The target was glutaconyl-CoA decarboxylase subunit gamma, from bacteria.

Target sequence: MKVEIESEAGKHLVEIERREGRLRARVDGRSYEVKVFRPEPGIYTFLVGPRVIEVHVEGNAQAGTVKATVRDRVWHVRVADRRHRRRTGDSGSEGRISLTARMPGKVVRLLAEVGSTVHAGQGILVLEAMKMQNEVKAPKSGRLAEIRVREGQTVGAGELLAVIE

Starting minibinder: QKEKKEKERLERLFKRLMAFFARNHDYFSDEFVNNYLYIYRYFRRNRKKFSAEELEILEDYLEKMFINAIIIIEEKEEKKKKKKKKKQ

This is the structural model for those sequences.
Amino acid sequence: MKVEIESEAGKHLVEIERREGRLRARVDGRSYEVKVFRPEPGIYTFLVGPRVIEVHVEGNAQAGTVKATVRDRVWHVRVADRRHRRRTGDSGSEGRISLTARMPGKVVRLLAEVGSTVHAGQGILVLEAMKMQNEVKAPKSGRLAEIRVREGQTVGAGELLAVIE
Amino acid sequence: QKEKKEKERLERLFKRLMAFFARNHDYFSDEFVNNYLYIYRYFRRNRKKFSAEELEILEDYLEKMFINAIIIIEEKEEKKKKKKKKKQ
């Protein structure tokens, strides 16, 4: 896949090949072997050799522009030919995603209603873990099909919280 | 003061584990590594809010995760050695 991107650093041609869960990226003719993790919606951790690069990505599908934050530096990245993303959308044609608790905690508040449409990165509920509150966010856009927990409920690690279709 | 020393120790442990996972991620499922990454972010976001007791709980959880990671590597390395012997 070839795409042209534009940012504060200029224009770059990026070619991406996928090989069994790994990515090879060529940026302006230079090749990189990349492993990508996504610990939270909008948060990506890139492994490029021994380097670890954490990126917070905020996207606006209408504008075709993403805001990428690397450490404390903000980049505004425009990707040419992003039209196909809007056509497919984030709607869950591939199916259901289960939201589970990553550590023990207590449900403090529900932020979305069953049956409503939610967007990627939208808060679904708030968990308190170790006396600190954290939003559990939708990993994709879709319909909030189920909420399996109530406000005040204690949950264990791995427990099902909600389902997005 | 005790909290400060514990936070510094825990930060060093997280950094060592980050380097460890960067070098050895192929041994683990994406979910295992994602869970570590989430916990490290959780610690960084809330660094100032942890009590000493909460830091001990977090450290214990992290140590258990590291022990499990070592076991996973050891099991996979043993399987590789057995496969080499059979392919002769």
């Amino acid at each position: 896949m070839k795409v042209e991107i534009e940012s504060e650093a200029g224009k770059h041609l990026v070619e991406i090949e996928r090989r069994e869960g790994r990515l090879r990226a060529r940026v302006d003719g230079r090749s990189y072997e990349v492993k990508v993790f996504r610990p939270e919606p909008g948060i990506y951790t890139f492994l490029v050799g021994p380097r670890v690069i954490e990126v917070h990505v905020e996207g606006n599908a209408q504008a075709g522009t993403v805001k990428a934050t690397v450490r404390d530096r903000v980049w505004h990245v425009r990707v040419a030919d992003r039209r196909h993303r809007r056509r497919t959308g984030d709607s869950g044609s591939e199916g259901r995603i289960s939201l589970t608790a990553r550590m023990p905690g207590k449900v403090v508040r529900l932020l979305a209603e069953v049956g409503s449409t939610v967007h990627a990165g939208q808060g679904i509920l708030v968990l308190e873990a170790m006396k600190m509150q954290n939003e559990v966010k939708a990993p994709k856009s879709g319909r909030l099909a189920e909420i399996r927990v109530r406000e005040g409920q204690t949950v264990g690690a791995g427990e099902l919280l909600a389902v997005i279709e | 003061q005790k909290e400060k020393k514990e936070k510094e120790r825990l930060e060093r442990l997280f950094k060592r584990l980050m380097a460890f996972f960067a070098r050895n991620h192929d041994y683990f499922s994406d979910e295992f590594v994602n869970n570590y990454l989430y916990i490290y972010r959780y610690f960084r976001r809330n660094r100032k809010k942890f009590s000493a007791e909460e830091l001990e709980i977090l450290e214990d959880y992290l140590e258990k995760m590291f022990i499990n990671a070592i076991i996973i590597i050891e099991e996979k390395e043993e399987k590789k050695k057995k496969k080499k012997k059979k392919k002769q």

Every structure and binding effect described here was computed rather than measured.

Once D26E+L37N was made, the binder was predicted to grip the target far more loosely than the starting design, which remained the running best. Binder Asp26, on helix 1, had formed a salt bridge with target Arg22, while Leu37, on helix 2, had rested against target Phe37, Pro39 and Thr45. The mutant could not be placed reliably. A polar amide probably suited that largely hydrophobic patch poorly, though neither mutation was tested alone.

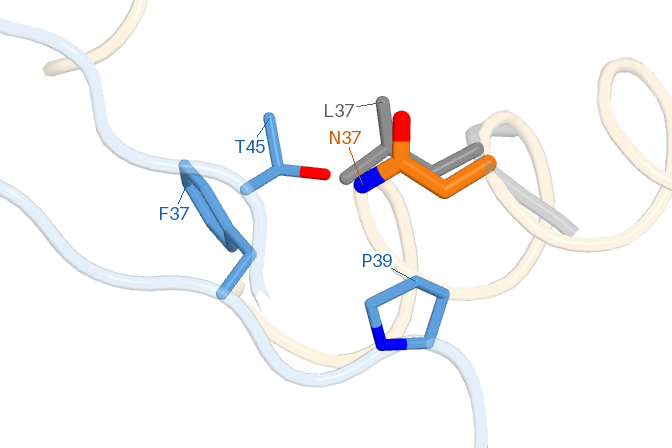
L37N laid onto the earlier design's pose, with the old side chain gray, the new one orange and target Phe37, Pro39 and Thr45 blue. Throughout, dashed lines are the polar contacts of just the one model drawn; the discussion ignores those that don't recur across predictions.

N35D+Y42F left predicted binding about unchanged and was not kept. On helix 2, Asp35 turned a glancing contact with target Arg102 into a salt bridge. Binder Phe42 lost the tyrosine's hydrogen bond to the backbone of target Ala129, but kept the ring's packing and added Met132. Binder Glu54 left target Lys131. These gains and losses may have cancelled.

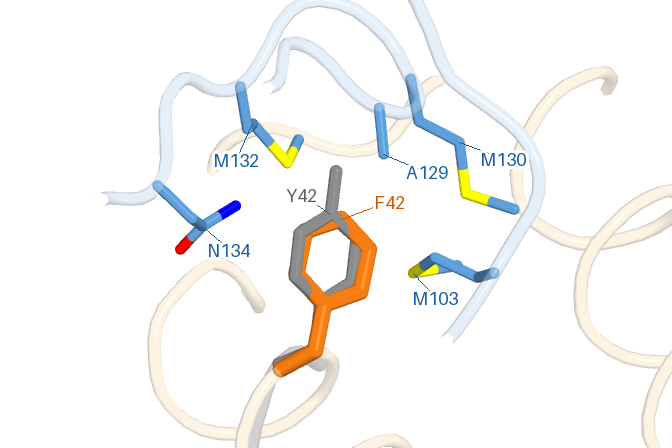
Y42F beside target Met103, Ala129, Met130, Met132 and Asn134.

The computed verdict on M18E+Y38F was reduced binding. Binder position 18 still lay against target Val52, and the ring at 38 still met target Glu40, Arg102 and Met103, so these contacts did not explain the decline. Placing a charge beside valine or removing the tyrosine hydroxyl could have been costly.

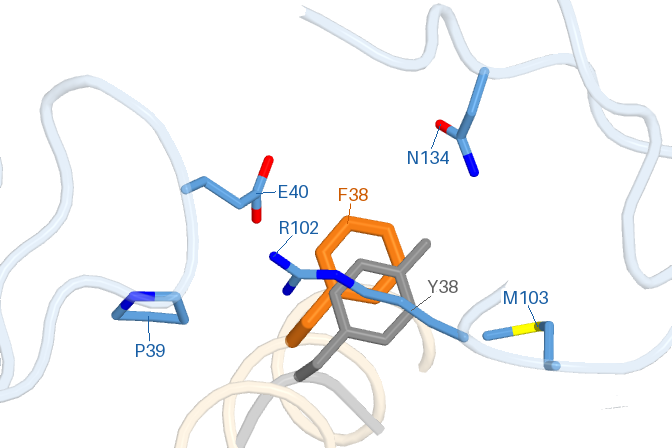
Y38F with target Glu40, Arg102 and Met103.

With L37M+Y38H in place, the running best was predicted to be the better binder by far. Leu37 and Tyr38, neighbours on helix 2, had together covered a surface running from target Phe37 to Met103. No dependable bound structure emerged. A more flexible chain and a smaller, more polar ring plausibly filled that surface less well.

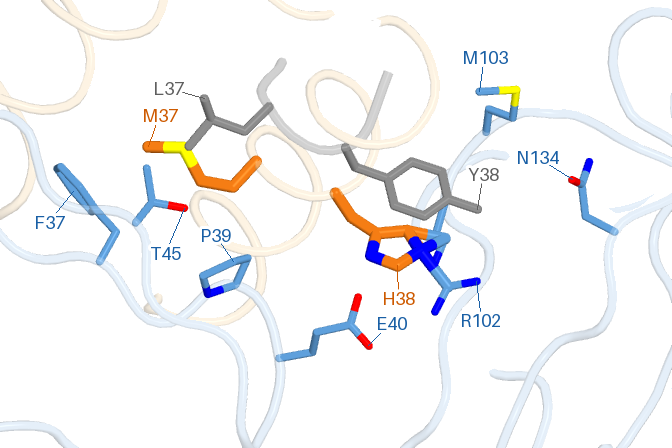
L37M+Y38H near target Phe37, Pro39, Arg102 and Met103.

The binder was given N34D+R44Y, and the outcome was a large decline in predicted binding. Asp34 gained a salt bridge to target Arg102, but lacked the asparagine's contact with Pro39 and its hydrogen bond to the Arg38 backbone. Binder Arg44 had paired with target Glu54, whereas tyrosine found no lasting partner. The new charge pair apparently could not offset the losses.

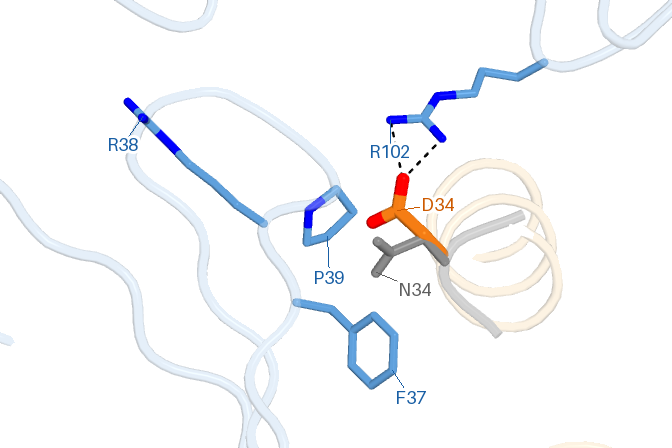
N34D among target Phe37, Arg38, Pro39 and Arg102.

After R41E+F50Y, the modelled grip was much looser than that of the running best, and the binder's placement was uncertain. Arg41, on helix 2, had bridged target Glu40 and Glu54, while the loop residue Phe50 had leaned on target Met130 and Met132. Repulsion from an acid placed between two acids was a likely cause.

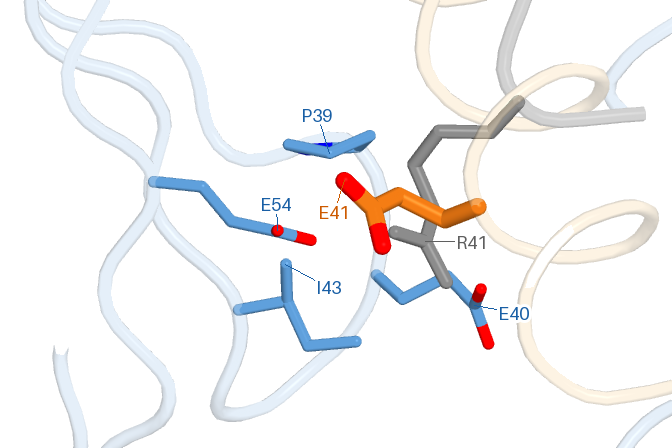
R41E with target Pro39, Glu40, Ile43 and Glu54.

H25F+R41K greatly weakened predicted binding. On helix 1, Phe25 kept the histidine's contacts with target Lys35 and Leu47 but exchanged Phe37 for Arg22. Binder Lys41, although still positive, lost the salt bridges and only grazed target Glu40, Ile43 and Glu54. Arginine's reach and broad guanidinium group may have been needed to span the acids, though H25F could have shared the blame.

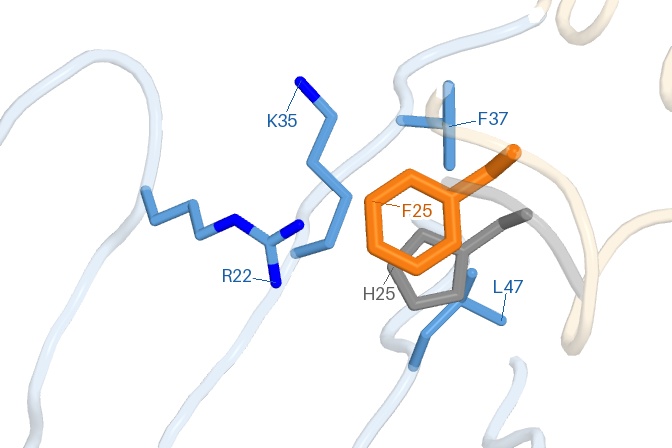
H25F beside target Arg22, Lys35, Phe37 and Leu47.

For L37F+Y42H, the verdict was lower predicted affinity. The new ring at binder position 37 retained the leucine's contacts and also reached target Val52. His42 hydrogen-bonded to the backbone of target Met130 and touched Met132, but gave up Met103, Ala129 and Asn134. Binder Lys49 and Phe50 also came away from Met132. Thinner coverage of this methionine-rich patch may have outweighed any gain.

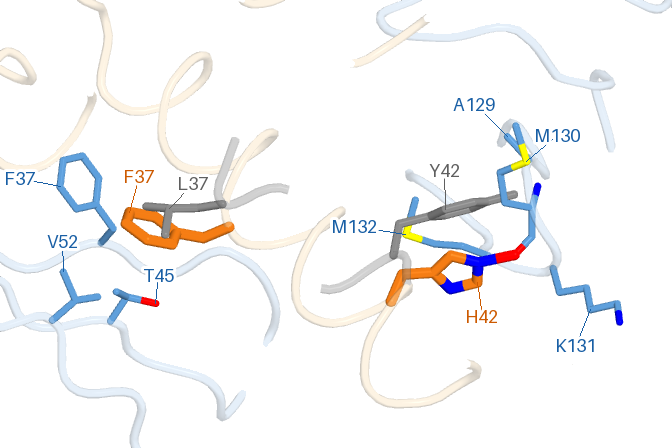
L37F+Y42H with target Phe37, Val52, Met130 and Met132.

When F50Y+E54W went ahead, the running best was roughly matched in predicted binding and stayed in place. Tyr50 lost the phenylalanine's hold on target Met130 and Met132. On helix 3, however, Trp54 lay against Met130 and hydrogen-bonded to its backbone, and binder Glu53 paired with target Lys131. The helix seemed to make up for what the loop lost.

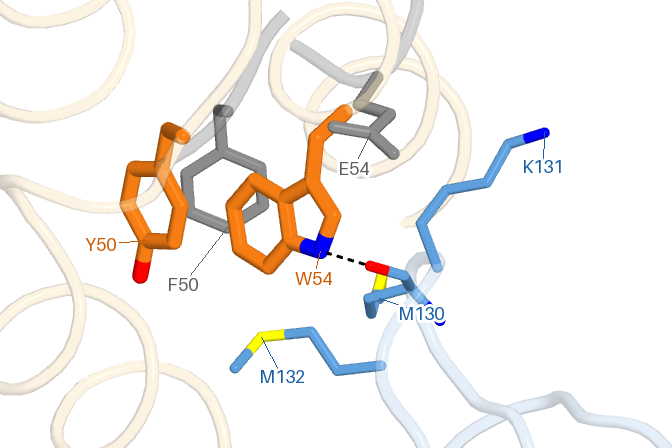
F50Y+E54W near target Met130, Lys131 and Met132.

The change D30S+Y38H brought a steep decline in predicted binding, with no trustworthy model of the complex. Asp30, on helix 2, had paired with target Lys35 and touched Phe37, and serine could not supply that charge. Both mutants carrying Y38H had fared very poorly, which cast suspicion on histidine there without isolating its effect.

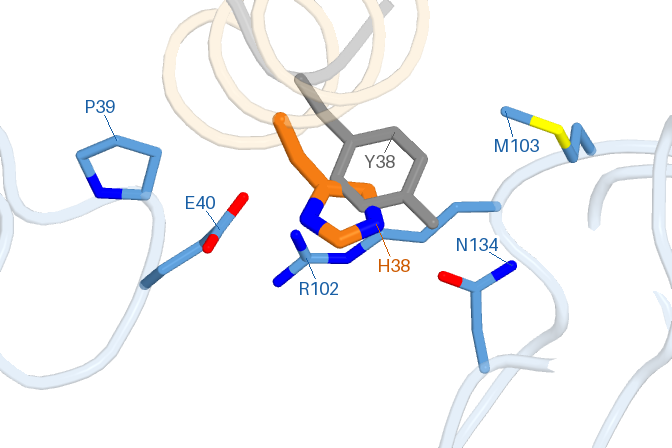
Y38H among target Pro39, Glu40, Arg102 and Met103.

Once Y42F+E54L was made, the binder was expected to grip more tightly, and this mutant became the running best. Phe42 sat against target Met103, Met130, Met132 and Asn134, without the former hydrogen bond to Ala129. Binder Leu54 touched target Met130 and Lys131, as the glutamate had. A nonpolar side chain probably suited the methionine better. The earlier, neutral mutant containing Y42F also hinted at a role for leucine, but only the pair could be credited.

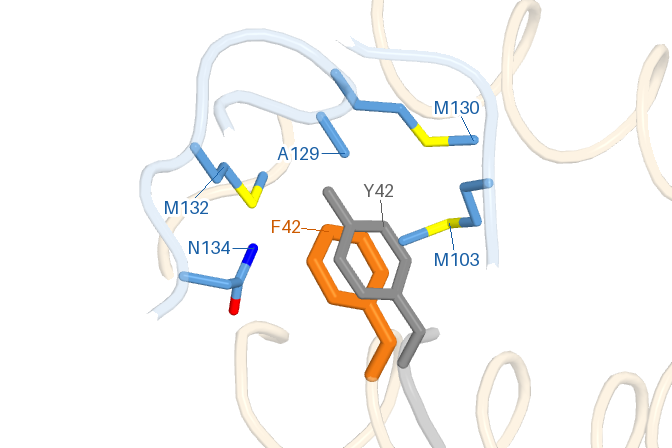
Y42F with target Met103, Ala129, Met130, Met132 and Asn134.

N34E+I57E, added to that design, strengthened predicted binding and was carried forward in the new running best. Glu34 formed a salt bridge with target Arg102 while preserving the contacts with Phe37, Arg38 and Pro39, including the backbone hydrogen bond. Its extra methylene may have allowed a combination that the shorter Asp34 had missed. On helix 3, Glu57 only brushed target Met130, where isoleucine had packed, so its contacts offered no evident reason for the gain.

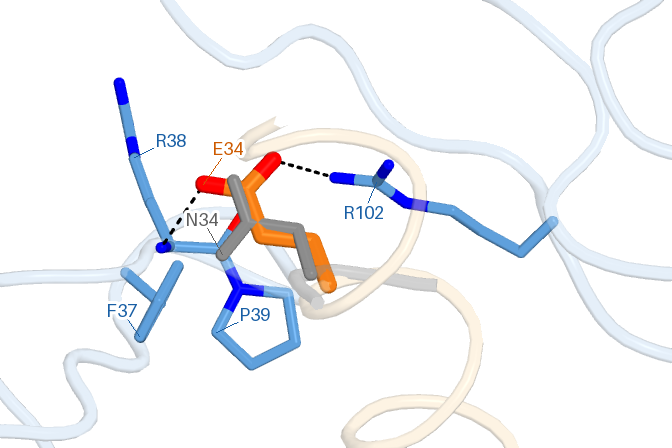
N34E beside target Phe37, Arg38, Pro39 and Arg102.

The verdict on V33N+R44K was sharply reduced binding in the prediction, which gave no convincing bound arrangement. Binder Val33 had helped cover target Phe37, and Arg44 had paired with target Glu54. A polar group beside the aromatic ring, a shorter basic side chain, or both may have undermined helix 2's fit.

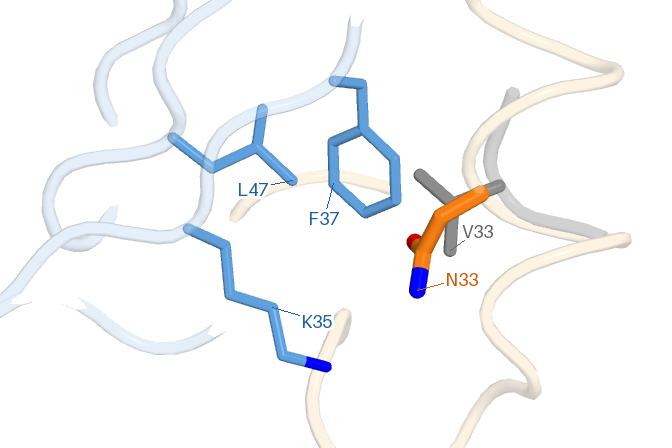
V33N near target Lys35, Phe37 and Leu47.

With K2E+L13I, the running best was about equalled in computed affinity and was retained. Neither helix 1 position made a persistent contact with the target before or after mutation, which probably explained the lack of effect.

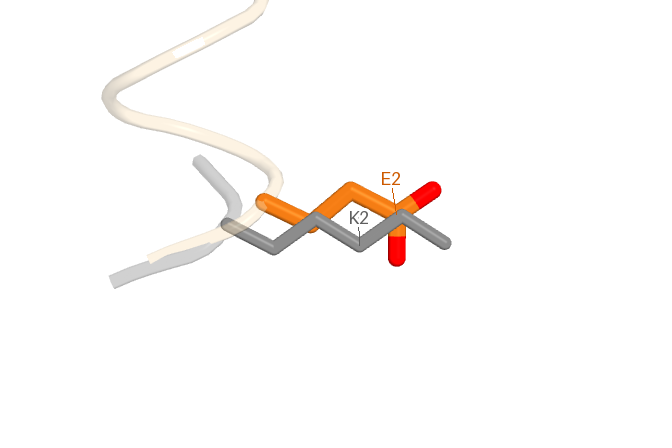
K2E, with no target residue close enough to be drawn.

N35E+R41Y was introduced, and predicted binding fell a long way. Glu35 still touched target Arg102 but lost the hydrogen bond that Asn35 made in the running best. Tyr41 kept the arginine's packing and added target Pro39, yet offered only a hydrogen bond to Glu54 in place of the salt bridges. Binder Glu34 also lost hold of target Arg38. The result again suggested that packing alone was insufficient at position 41.

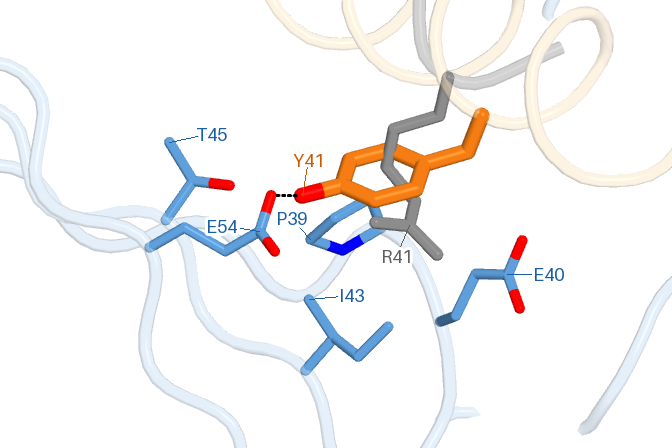
R41Y with target Pro39, Glu40, Ile43 and Glu54.

Once D30K+E31Q was made, the predicted grip was far looser than that of the running best. Lys30 stayed against target Phe37 but replaced the partner of target Lys35 with a like charge. Gln31 lost the glutamate's hydrogen bond to target Thr100, and binder Glu34 lost its salt bridge to Arg102. This stretch of helix 2 probably needed its negative charge to complement those basic residues.

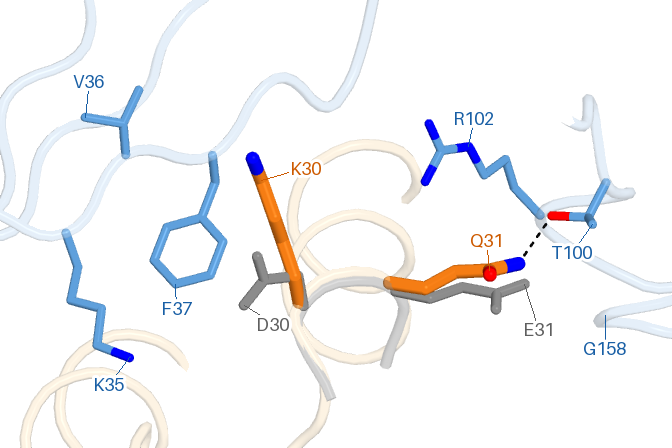
D30K+E31Q near target Lys35, Phe37, Thr100 and Arg102.

The best design overall carried N34E+Y42F+E54L+I57E. It had a confidently modelled interface and was predicted to bind far better than the starting design.

Final sequence: QKEKKEKERLERLFKRLMAFFARNHDYFSDEFVENYLYIYRFFRRNRKKFSAELLEELEDYLEKMFINAIIIIEEKEEKKKKKKKKKQ

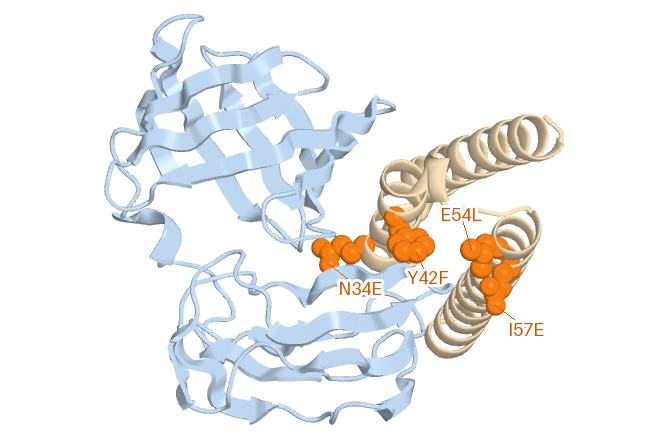
The whole final complex, with the target pale blue, the binder pale orange and side chains that differ from the start as orange spheres.

The predictions favored an interface carried mainly by binder helix 2, although paired mutations left each position's preference an inference. Nonpolar Val33 and Leu37 covered target Phe37, with binder His25 alongside, and Tyr38 lay across target Glu40, Arg102 and Met103. Arginines at 41, 44 and 45 complemented target Glu40 and Glu54. Acids suited the earlier part of the helix, with Asp30 facing target Lys35 and Glu34 reaching Arg102 while holding the Arg38 backbone. Around target Met130 and Met132, the favored combination was phenylalanine at 42 with leucine at 54.

The predictions argued against replacing Arg41, even with lysine, or giving up Asp30 or Arg44. They also disfavored mutants with asparagine at 33 or 37, or histidine at 38 or 42. New contacts tended to help only when the existing salt bridges and central hydrophobic packing survived.